User: My target is a CHRD domain-containing protein: MIALRKMNLAVVLWALASGVAFGDTVALKADLEPSSEVPPRVSHGHGMLNATFDTSTKSLQWTVTYEGLSGPATAAHFHGPAPVGQNAKVQVPIDKNALASPIKGSAALTEQQVTDLMAGQWYFNVHTAQNPMGEIRGQVLPAN
The starting design is a 63-residue minibinder: MTFDEDVDSIETDEEAREAREIALEMRDYMYKYVPPEEDPDEYREVMRYVRRVLREYRRRLGQ

Here is the predicted structure of the unmutated complex.
């Protein structure tokens, strides 16, 4: 009798811990601004990243729009880990042939990348020839 | 302006010095934050530009 009730609770906790039937997606966003680059840039450029992270597959999927850049985008990346005001290594580069707005893509993340992303330690930026170290940047944070 | 157009526009010793300072900063940035294993196309393109600026600087200033 008592063992049966404890076993039922353990089965429920085990099923929840294993993620059976309850995969979640996390909505993420970044506001891309020249003033968020390190060092800050002066530009008419701005943009927005919208992304979803699937916790069961560790897959990140994004759409980035931008306008007003000083010229064509030459590169774009996810970088981390770093807080606002610091630079970090590339984590996910954007395909050279996919740099035109809207930038769309997906990537499978490592365990460490997931940890850093969920901790708000990733940023996204867009490079141009006039701003080769980045023109617009934003921290990737939960959307809601 | 493209990277190639930027090097071709260097006309004075002062412009060559300024371009060299920027190119070295870009090289250090690429080394620290955009290593070749993560974005080989960008790394190659930027490093080609850096080499061209440094060569133009040496041509003008003999260093």
């Amino acid at each position: 009798m008592i063992a049966l009730r404890k076993m039922n609770l353990a089965v429920v906790l085990w099923a929840l811990a294993s993620g059976v039937a309850f995969g979640d997606t996390v909505a993420l966003k970044a506001d891309l601004e020249p003033s968020s680059e390190v060092p800050p840039r002066v530009s008419h450029g701005h943009g927005m990243l919208n992304a979803t992270f699937d916790t069961s597959t560790k897959s990140l999927q994004w759409t980035v729009t931008y306008e007003g850049l000083s010229g064509p985008a030459t590169a774009a990346h996810f970088h981390g880990p770093a807080p606002v005001g610091q630079n970090a290594k590339v984590q996910v580069p954007i395909d050279k042939n996919a740099l035109a707005s809207p930038i769309k893509g997906s990537a499978a993340l490592t365990e460490q990348q997931v940890t850093d992303l969920m901790a708000g330690q990733w940023y996204f930026n867009v490079h141009t020839a006039q701003n080769p170290m980045g023109e617009i940047r934003g921290q990737v944070l939960p959307a809601n | 302006m493209t990277f190639d157009e930027d090097v071709d526009s260097i006309e004075t010793d002062e412009e060559a010095r300024e371009a060299r300072e920027i190119a070295l900063e870009m090289r250090d940035y690429m080394y620290k934050y955009v290593p070749p294993e993560e974005d080989p196309d960008e790394y190659r393109e930027v490093m080609r530009y850096v080499r061209r600026v440094l060569r133009e600087y040496r041509r003008r200033l003999g260093q």
How does it sit on the target?

Advisor: Structures and outcomes here are computed rather than measured, with binding changes reflecting how each modelled interface is judged. The binder has three helices. Phe3 in the first and Glu25 and Met26 in the second meet the target loop carrying Pro132 and Met133. Further along, Tyr29 and Tyr33 reach target His127 and the Asn87 to Val90 loop, respectively. Binder loop residues Val34, Glu38 and Asp39, with Glu42 in the third helix, cover target Ala75, His77, Val90 and Pro93. This design is our first reference.

User: Binder Glu42 touches target Ala75 and hydrogen-bonds to His77. Would you expect glutamate 42 to phenylalanine to help engagement?

Advisor: Yes, it is predicted to help greatly, and this mutant becomes the reference. Phe42 lies against target Thr74, Ala75, His77 and His127, while binder Asp41 gains a salt bridge to target Lys96. An aromatic ring probably covers this histidine-bearing strand surface better than a carboxylate, which is costly to bury.

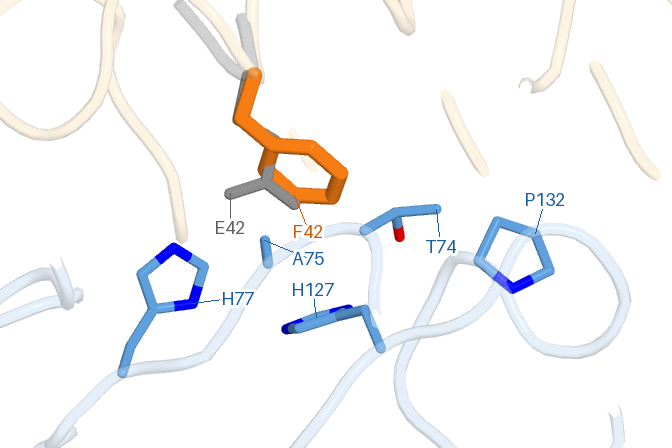
Glutamate 42 to phenylalanine, with the old side chain gray, the new one orange, and target Thr74, Ala75, His77 and His127 blue. Only one of the repeated predictions is pictured each time, with dashes for its possible hydrogen bonds; the discussion ignores those that don't recur across predictions.

User: Binder Tyr29 rests on target His127 and Met133, hydrogen-bonding to the latter's backbone. Does tyrosine 29 to leucine strengthen binding?

Advisor: No, predicted binding gets much weaker, and the binder cannot be placed reliably. Leucine lacks both the ring and the hydroxyl, so it probably removes an anchor.

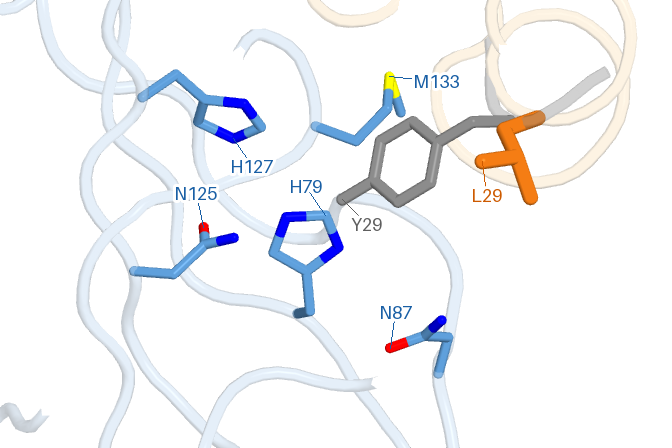
Tyrosine 29 to leucine near target His79, His127 and Met133.

User: Binder Phe3 now touches target Thr74, Ala129 and Pro132. Is phenylalanine 3 to tryptophan, with tyrosine 29 to methionine, better, worse or the same as the reference?

Advisor: Worse, in the prediction. Trp3 loses target Thr74, and Met29 still touches target Met133 but loses His127 and the hydrogen bond. The missing tyrosine is a plausible cause, though either substitution could contribute.

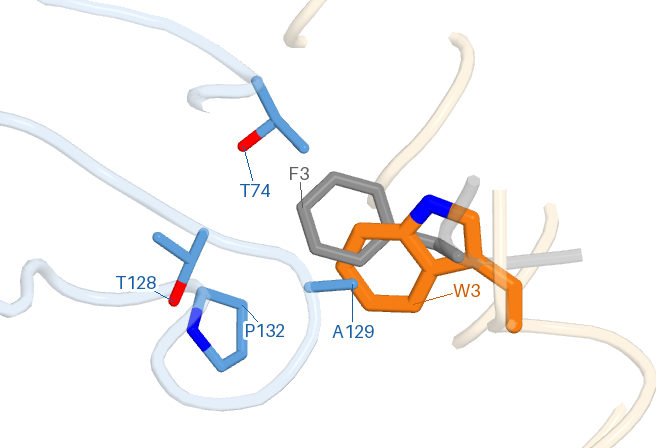
Phenylalanine 3 to tryptophan beside target Thr74, Ala129 and Pro132.

User: Binder Lys32 only grazes target Lys89. In what direction, if any, would lysine 32 to arginine plus tyrosine 29 to arginine move binding?

Advisor: Sharply downward, as modelled. Arg32 stays marginal. Arg29 hydrogen-bonds to the backbones of target Val38 and Met133 but leaves His127, and binder Glu25 and Val34 lose contacts too. New polar bonds apparently cannot replace the tyrosine's packing.

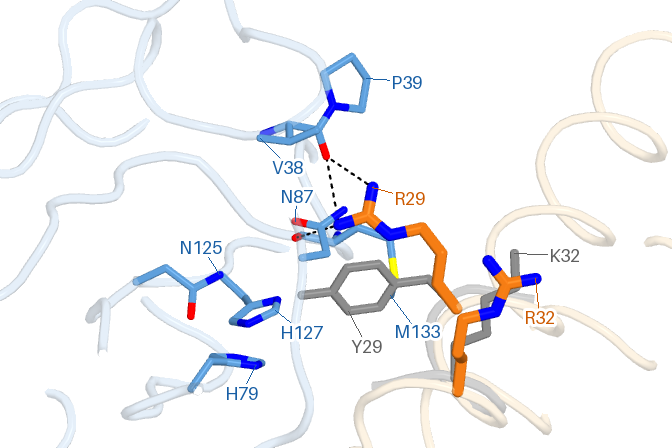
Tyrosine 29 and lysine 32, each to arginine, with target Val38, His127 and Met133.

User: Binder Ala16 has no lasting target contact, and Glu38 leans on target Val90. How would binding shift with alanine 16 to leucine and glutamate 38 to glycine?

Advisor: It is expected to strengthen, and both substitutions enter the reference. Leu16 stays off the interface, Gly38 skims target Val90 and Pro93, and binder Asp39 now packs against target His77. Glycine may let the loop settle, or leucine may steady the second helix; their effects are not separated.

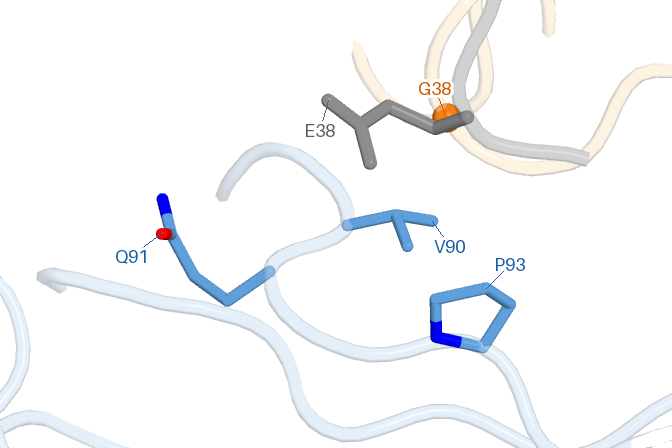
Glutamate 38 to glycine near target Val90, Gln91 and Pro93.

User: Binder Met26 touches target Pro132, and Val34 touches target His77 and Val90. Tell me what methionine 26 to glycine with valine 34 to glutamine does to affinity.

Advisor: It lowers predicted affinity greatly. Gly26 loses target Pro132, while Gln34 hydrogen-bonds to target His77, His79 and His127. Glycine may loosen the helix, and those bonds may not repay burying a polar amide.

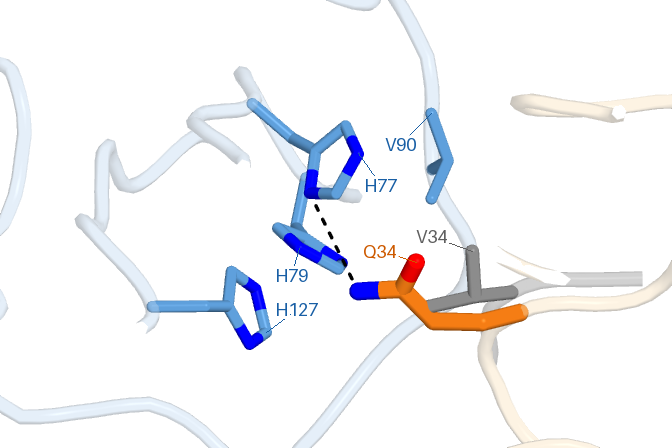
Valine 34 to glutamine among target His77, His79, Val90 and His127.

User: Binder Val34 and Phe42 share target His77. Would you expect valine 34 to tyrosine with phenylalanine 42 to tyrosine to help?

Advisor: No, the pair is predicted to hinder engagement badly. Both new tyrosines hydrogen-bond to target His127, while binder Tyr29 loses its contact there. The added bulk may crowd that anchor aside.

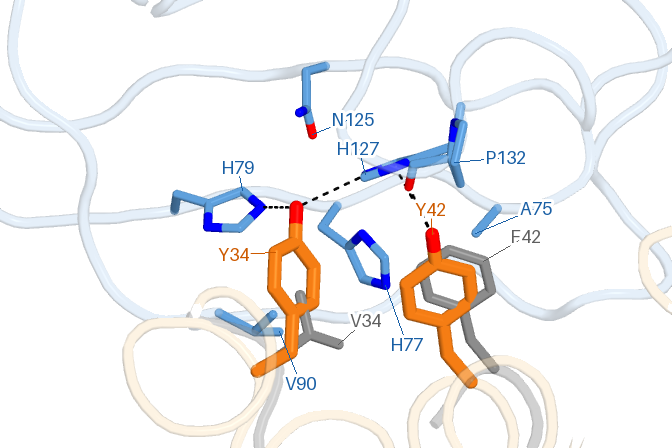
Valine 34 and phenylalanine 42, each to tyrosine, around target His77, His79 and His127.

User: Binder Tyr31, in the second helix, has no stable target contact. Does tyrosine 31 to arginine strengthen binding?

Advisor: No, computed binding stays about the same, so the reference keeps tyrosine. Arg31 also finds no partner, which probably explains the tolerance.

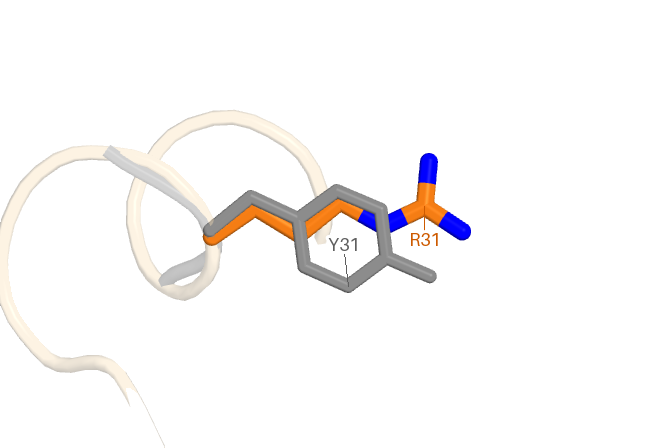
Tyrosine 31 to arginine, with no target residue close enough to draw.

User: Binder Tyr33 lies on target Asn87 and Ala88, with a backbone hydrogen bond to Val90, which binder Gly38 brushes. Is tyrosine 33 to leucine plus glycine 38 to tyrosine better, worse or the same?

Advisor: Far worse, by prediction. Leu33 preserves those contacts and Tyr38 meets target Val90 and Gln91, but binder Val34 loses target His77. A bulky residue may distort the loop, or position 33 may need a ring.

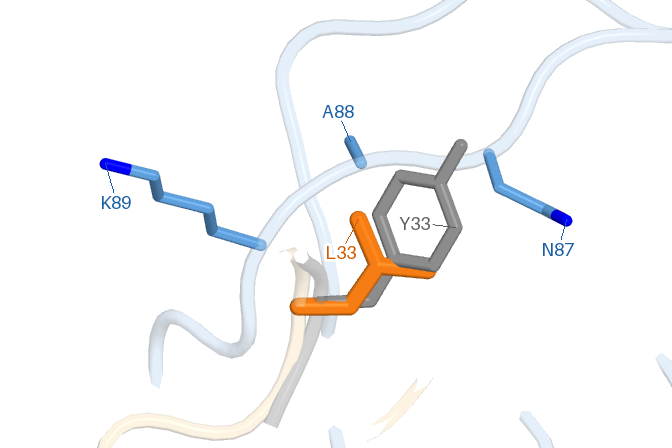
Tyrosine 33 to leucine beside target Asn87, Ala88 and Lys89.

User: Binder Phe42 covers target Ala75, His77 and His127. Which way, if any, would phenylalanine 42 to isoleucine with tyrosine 33 to glutamate move binding?

Advisor: Steeply downward in the prediction, with no trustworthy bound arrangement. Removing both rings plausibly costs too much packing.

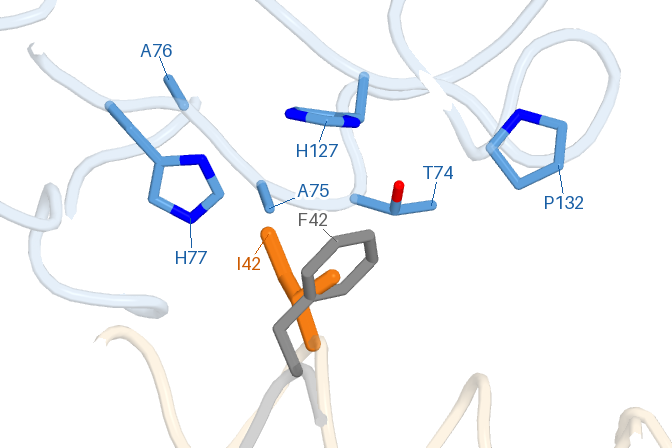
Phenylalanine 42 to isoleucine, overlaid on the reference pose, near target Ala75, His77 and His127.

User: Binder Asp6, in the first helix, has no steady partner, while Met26 meets target Pro132. How would binding shift with aspartate 6 to leucine and methionine 26 to alanine?

Advisor: It is predicted to strengthen, making this mutant the reference. Leu6 reaches target Ala129 and Gln130, Ala26 retains target Pro132, and binder Phe3 picks up target Thr74 again. Leucine probably extends the nonpolar patch, and alanine may allow a close fit while favoring the helix.

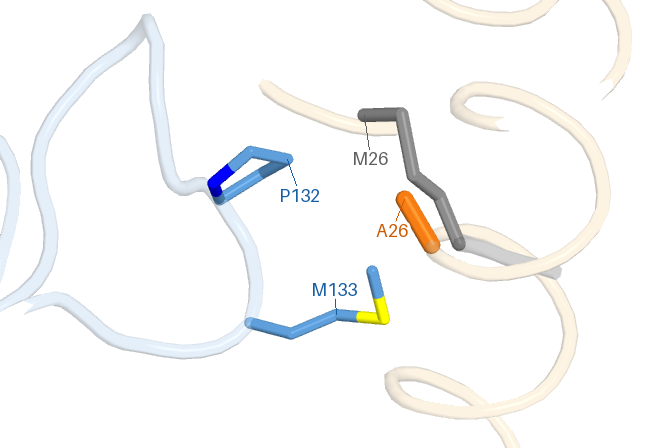
Methionine 26 to alanine beside target Pro132 and Met133.

User: Binder Tyr29 and Tyr33 still hold the target's Met133 and Asn87 loops. Tell me what tyrosine 29 to methionine with tyrosine 33 to isoleucine does to affinity.

Advisor: It lowers modelled affinity greatly. The binder shifts, putting Met29 on target Phe22 and Ile33 on target Leu16. This suggests that the tyrosines help hold it at the original site.

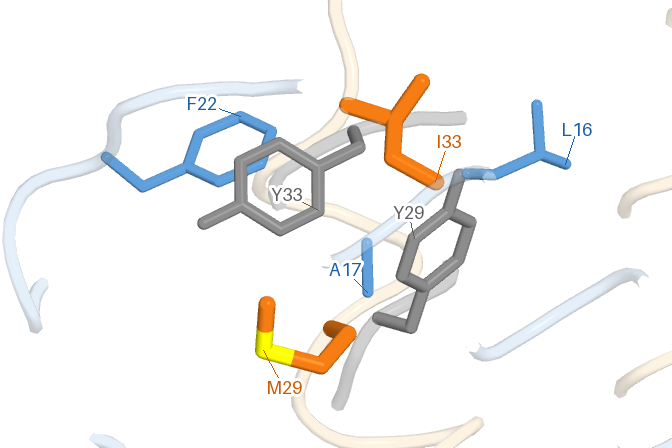
Tyrosine 29 to methionine and tyrosine 33 to isoleucine near target Leu16 and Phe22, with the old binder overlaid on the new pose.

User: Binder Lys32 and Tyr33 both face the target's Asn87 to Val90 loop. Would you expect lysine 32 to glutamate with tyrosine 33 to phenylalanine to help?

Advisor: No, predicted engagement seems unaffected, and the reference stands. Glu32 makes a backbone hydrogen bond to target Lys89, and Phe33 keeps the tyrosine's contacts, so that hydroxyl looks dispensable.

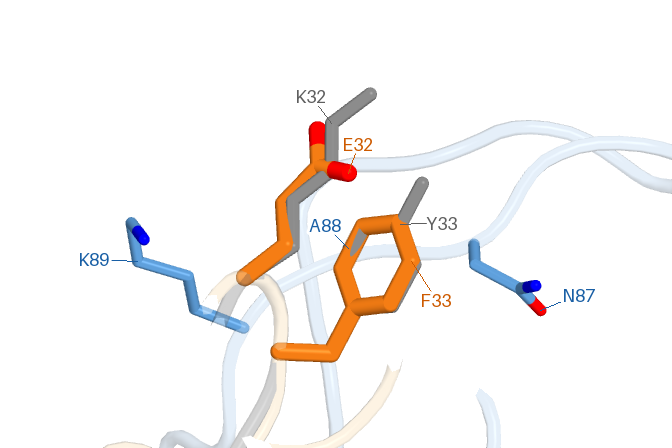
Lysine 32 to glutamate and tyrosine 33 to phenylalanine beside target Asn87, Ala88 and Lys89.

User: Does tyrosine 33 to tryptophan, against that same loop, strengthen binding when paired with phenylalanine 42 to tyrosine, on the target's strands?

Advisor: No, modelled binding stays about the same, and neither is kept. Trp33 adds target Lys89. Tyr42 loses target His77 but hydrogen-bonds to Thr74 and the Pro132 backbone. Both sites seem to accept other aromatic rings.

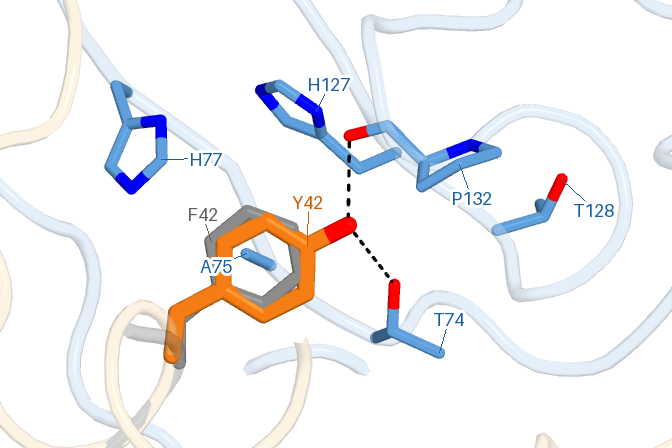
Phenylalanine 42 to tyrosine near target Thr74, His77, His127 and Pro132.

User: Binder Phe3 sits against target Thr74, Ala129 and Pro132. Is phenylalanine 3 to tyrosine better, worse or the same?

Advisor: About the same, as computed, so Phe3 stays. Tyr3 touches the same residues, and its hydroxyl apparently adds little.

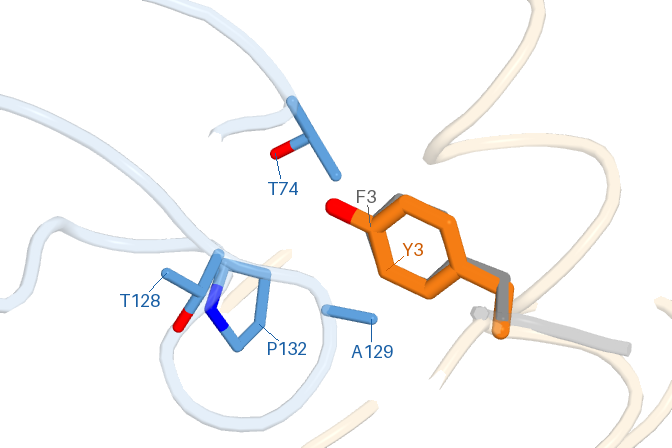
Phenylalanine 3 to tyrosine beside target Thr74, Ala129 and Pro132.

User: Binder Val34 and Phe42 still share target His77. On this newer reference, which way would valine 34 to tyrosine with phenylalanine 42 to tyrosine move binding?

Advisor: Far downward again, and now the prediction finds no dependable pose. Since Tyr42 is tolerated alongside Trp33, bulk at position 34 is the likelier problem.

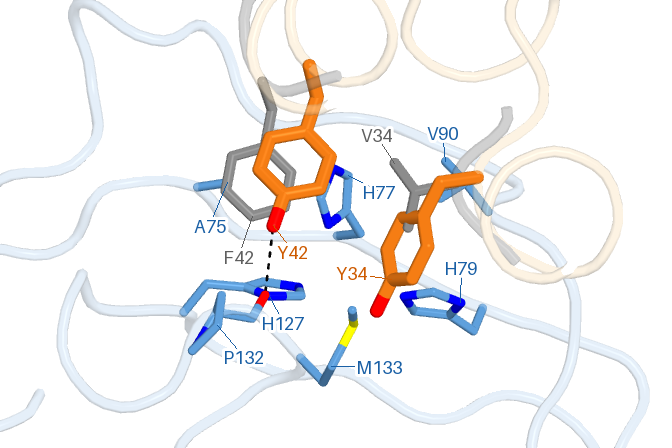
Valine 34 and phenylalanine 42, each to tyrosine, near target His77, Val90 and His127.

User: How would binding shift with lysine 32 to arginine, at the edge of target Lys89, and phenylalanine 42 to tyrosine, over the strands?

Advisor: It is not expected to shift, and the reference holds. Arg32 hardly reaches target Lys89, and Tyr42 again trades target His77 for hydrogen bonds to Thr74 and Pro132, apparently an even exchange.

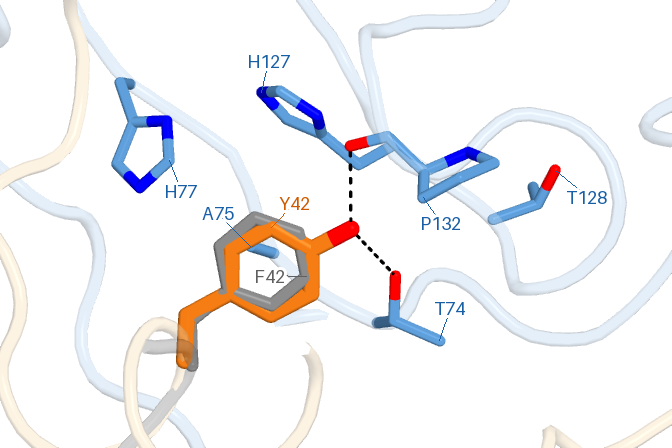
Phenylalanine 42 to tyrosine among target Thr74, Ala75, His77 and Pro132.

User: Binder Leu6 touches target Ala129 and Gln130, while Ser9 has no regular contact. Tell me what leucine 6 to aspartate with serine 9 to glutamate does to affinity.

Advisor: It lowers predicted affinity. Neither new residue holds the target. Binder Thr2 takes over the leucine's partners, but Phe3 loses target Thr74 and Ala26 loses target Pro132. This supports a role for Leu6, although Glu9 may contribute.

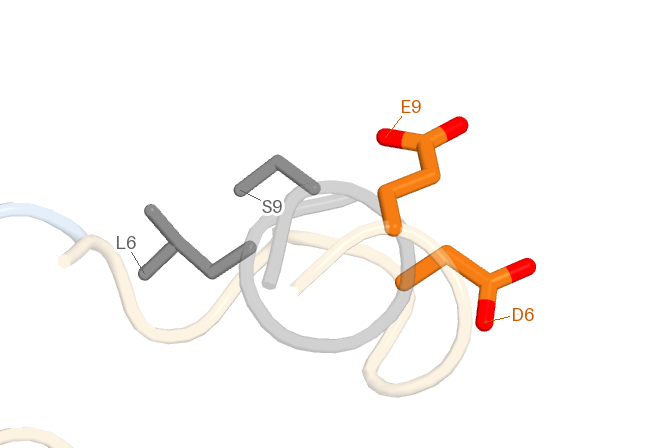
Leucine 6 to aspartate and serine 9 to glutamate, with the old binder overlaid on the new pose and no target residue near enough to draw.

User: Binder Ala26 meets target Pro132, and Val34 meets target His77 and Val90. Would you expect alanine 26 to tryptophan with valine 34 to methionine to help?

Advisor: No, it is predicted to hinder engagement severely. Both positions keep their partners and Trp26 adds target Met133, but binder Tyr29 loses target His127. The larger side chains may push that anchor out of place.

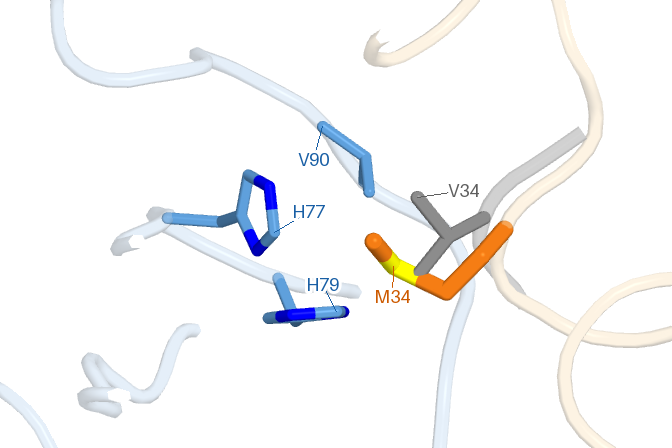
Valine 34 to methionine beside target His77, His79 and Val90.

User: Which design comes out best overall?

Advisor: The one carrying aspartate 6 to leucine, alanine 16 to leucine, methionine 26 to alanine, glutamate 38 to glycine and glutamate 42 to phenylalanine. It is predicted to bind far better than the start, with a confidently modelled interface.
Its sequence is: MTFDELVDSIETDEELREAREIALEARDYMYKYVPPEGDPDFYREVMRYVRRVLREYRRRLGQ

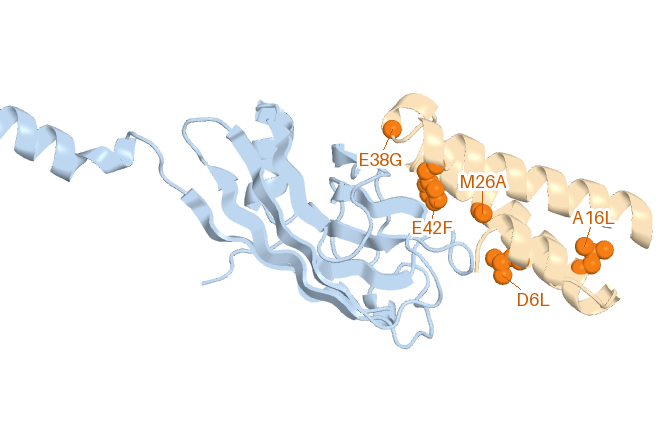
The final complex, with the target pale blue, the binder pale orange and side chains that differ from the start as orange spheres.

User: What does this target want from a binder?

Advisor: The predictions favor aromatic anchors: phenylalanine or tyrosine at binder position 42 over the target's strands, tyrosine at 29 against target His127 and Met133, and a ring at 33 beside target Asn87 and Ala88. Single substitutions support Phe42 and Tyr29, while the case for 33 rests on paired ones.

Around these, they favor phenylalanine or tyrosine at 3 and, on paired evidence, leucine at 6 against the target's Ala129 loop, with compact Ala26, Val34 and Gly38. Binder Asp39 and Asp41 supply polar links to target His77 and Lys96, and positions 31 and 32 appear tolerant. The predictions argue against removing the anchor rings or putting large or polar side chains at 34, even when that adds hydrogen bonds.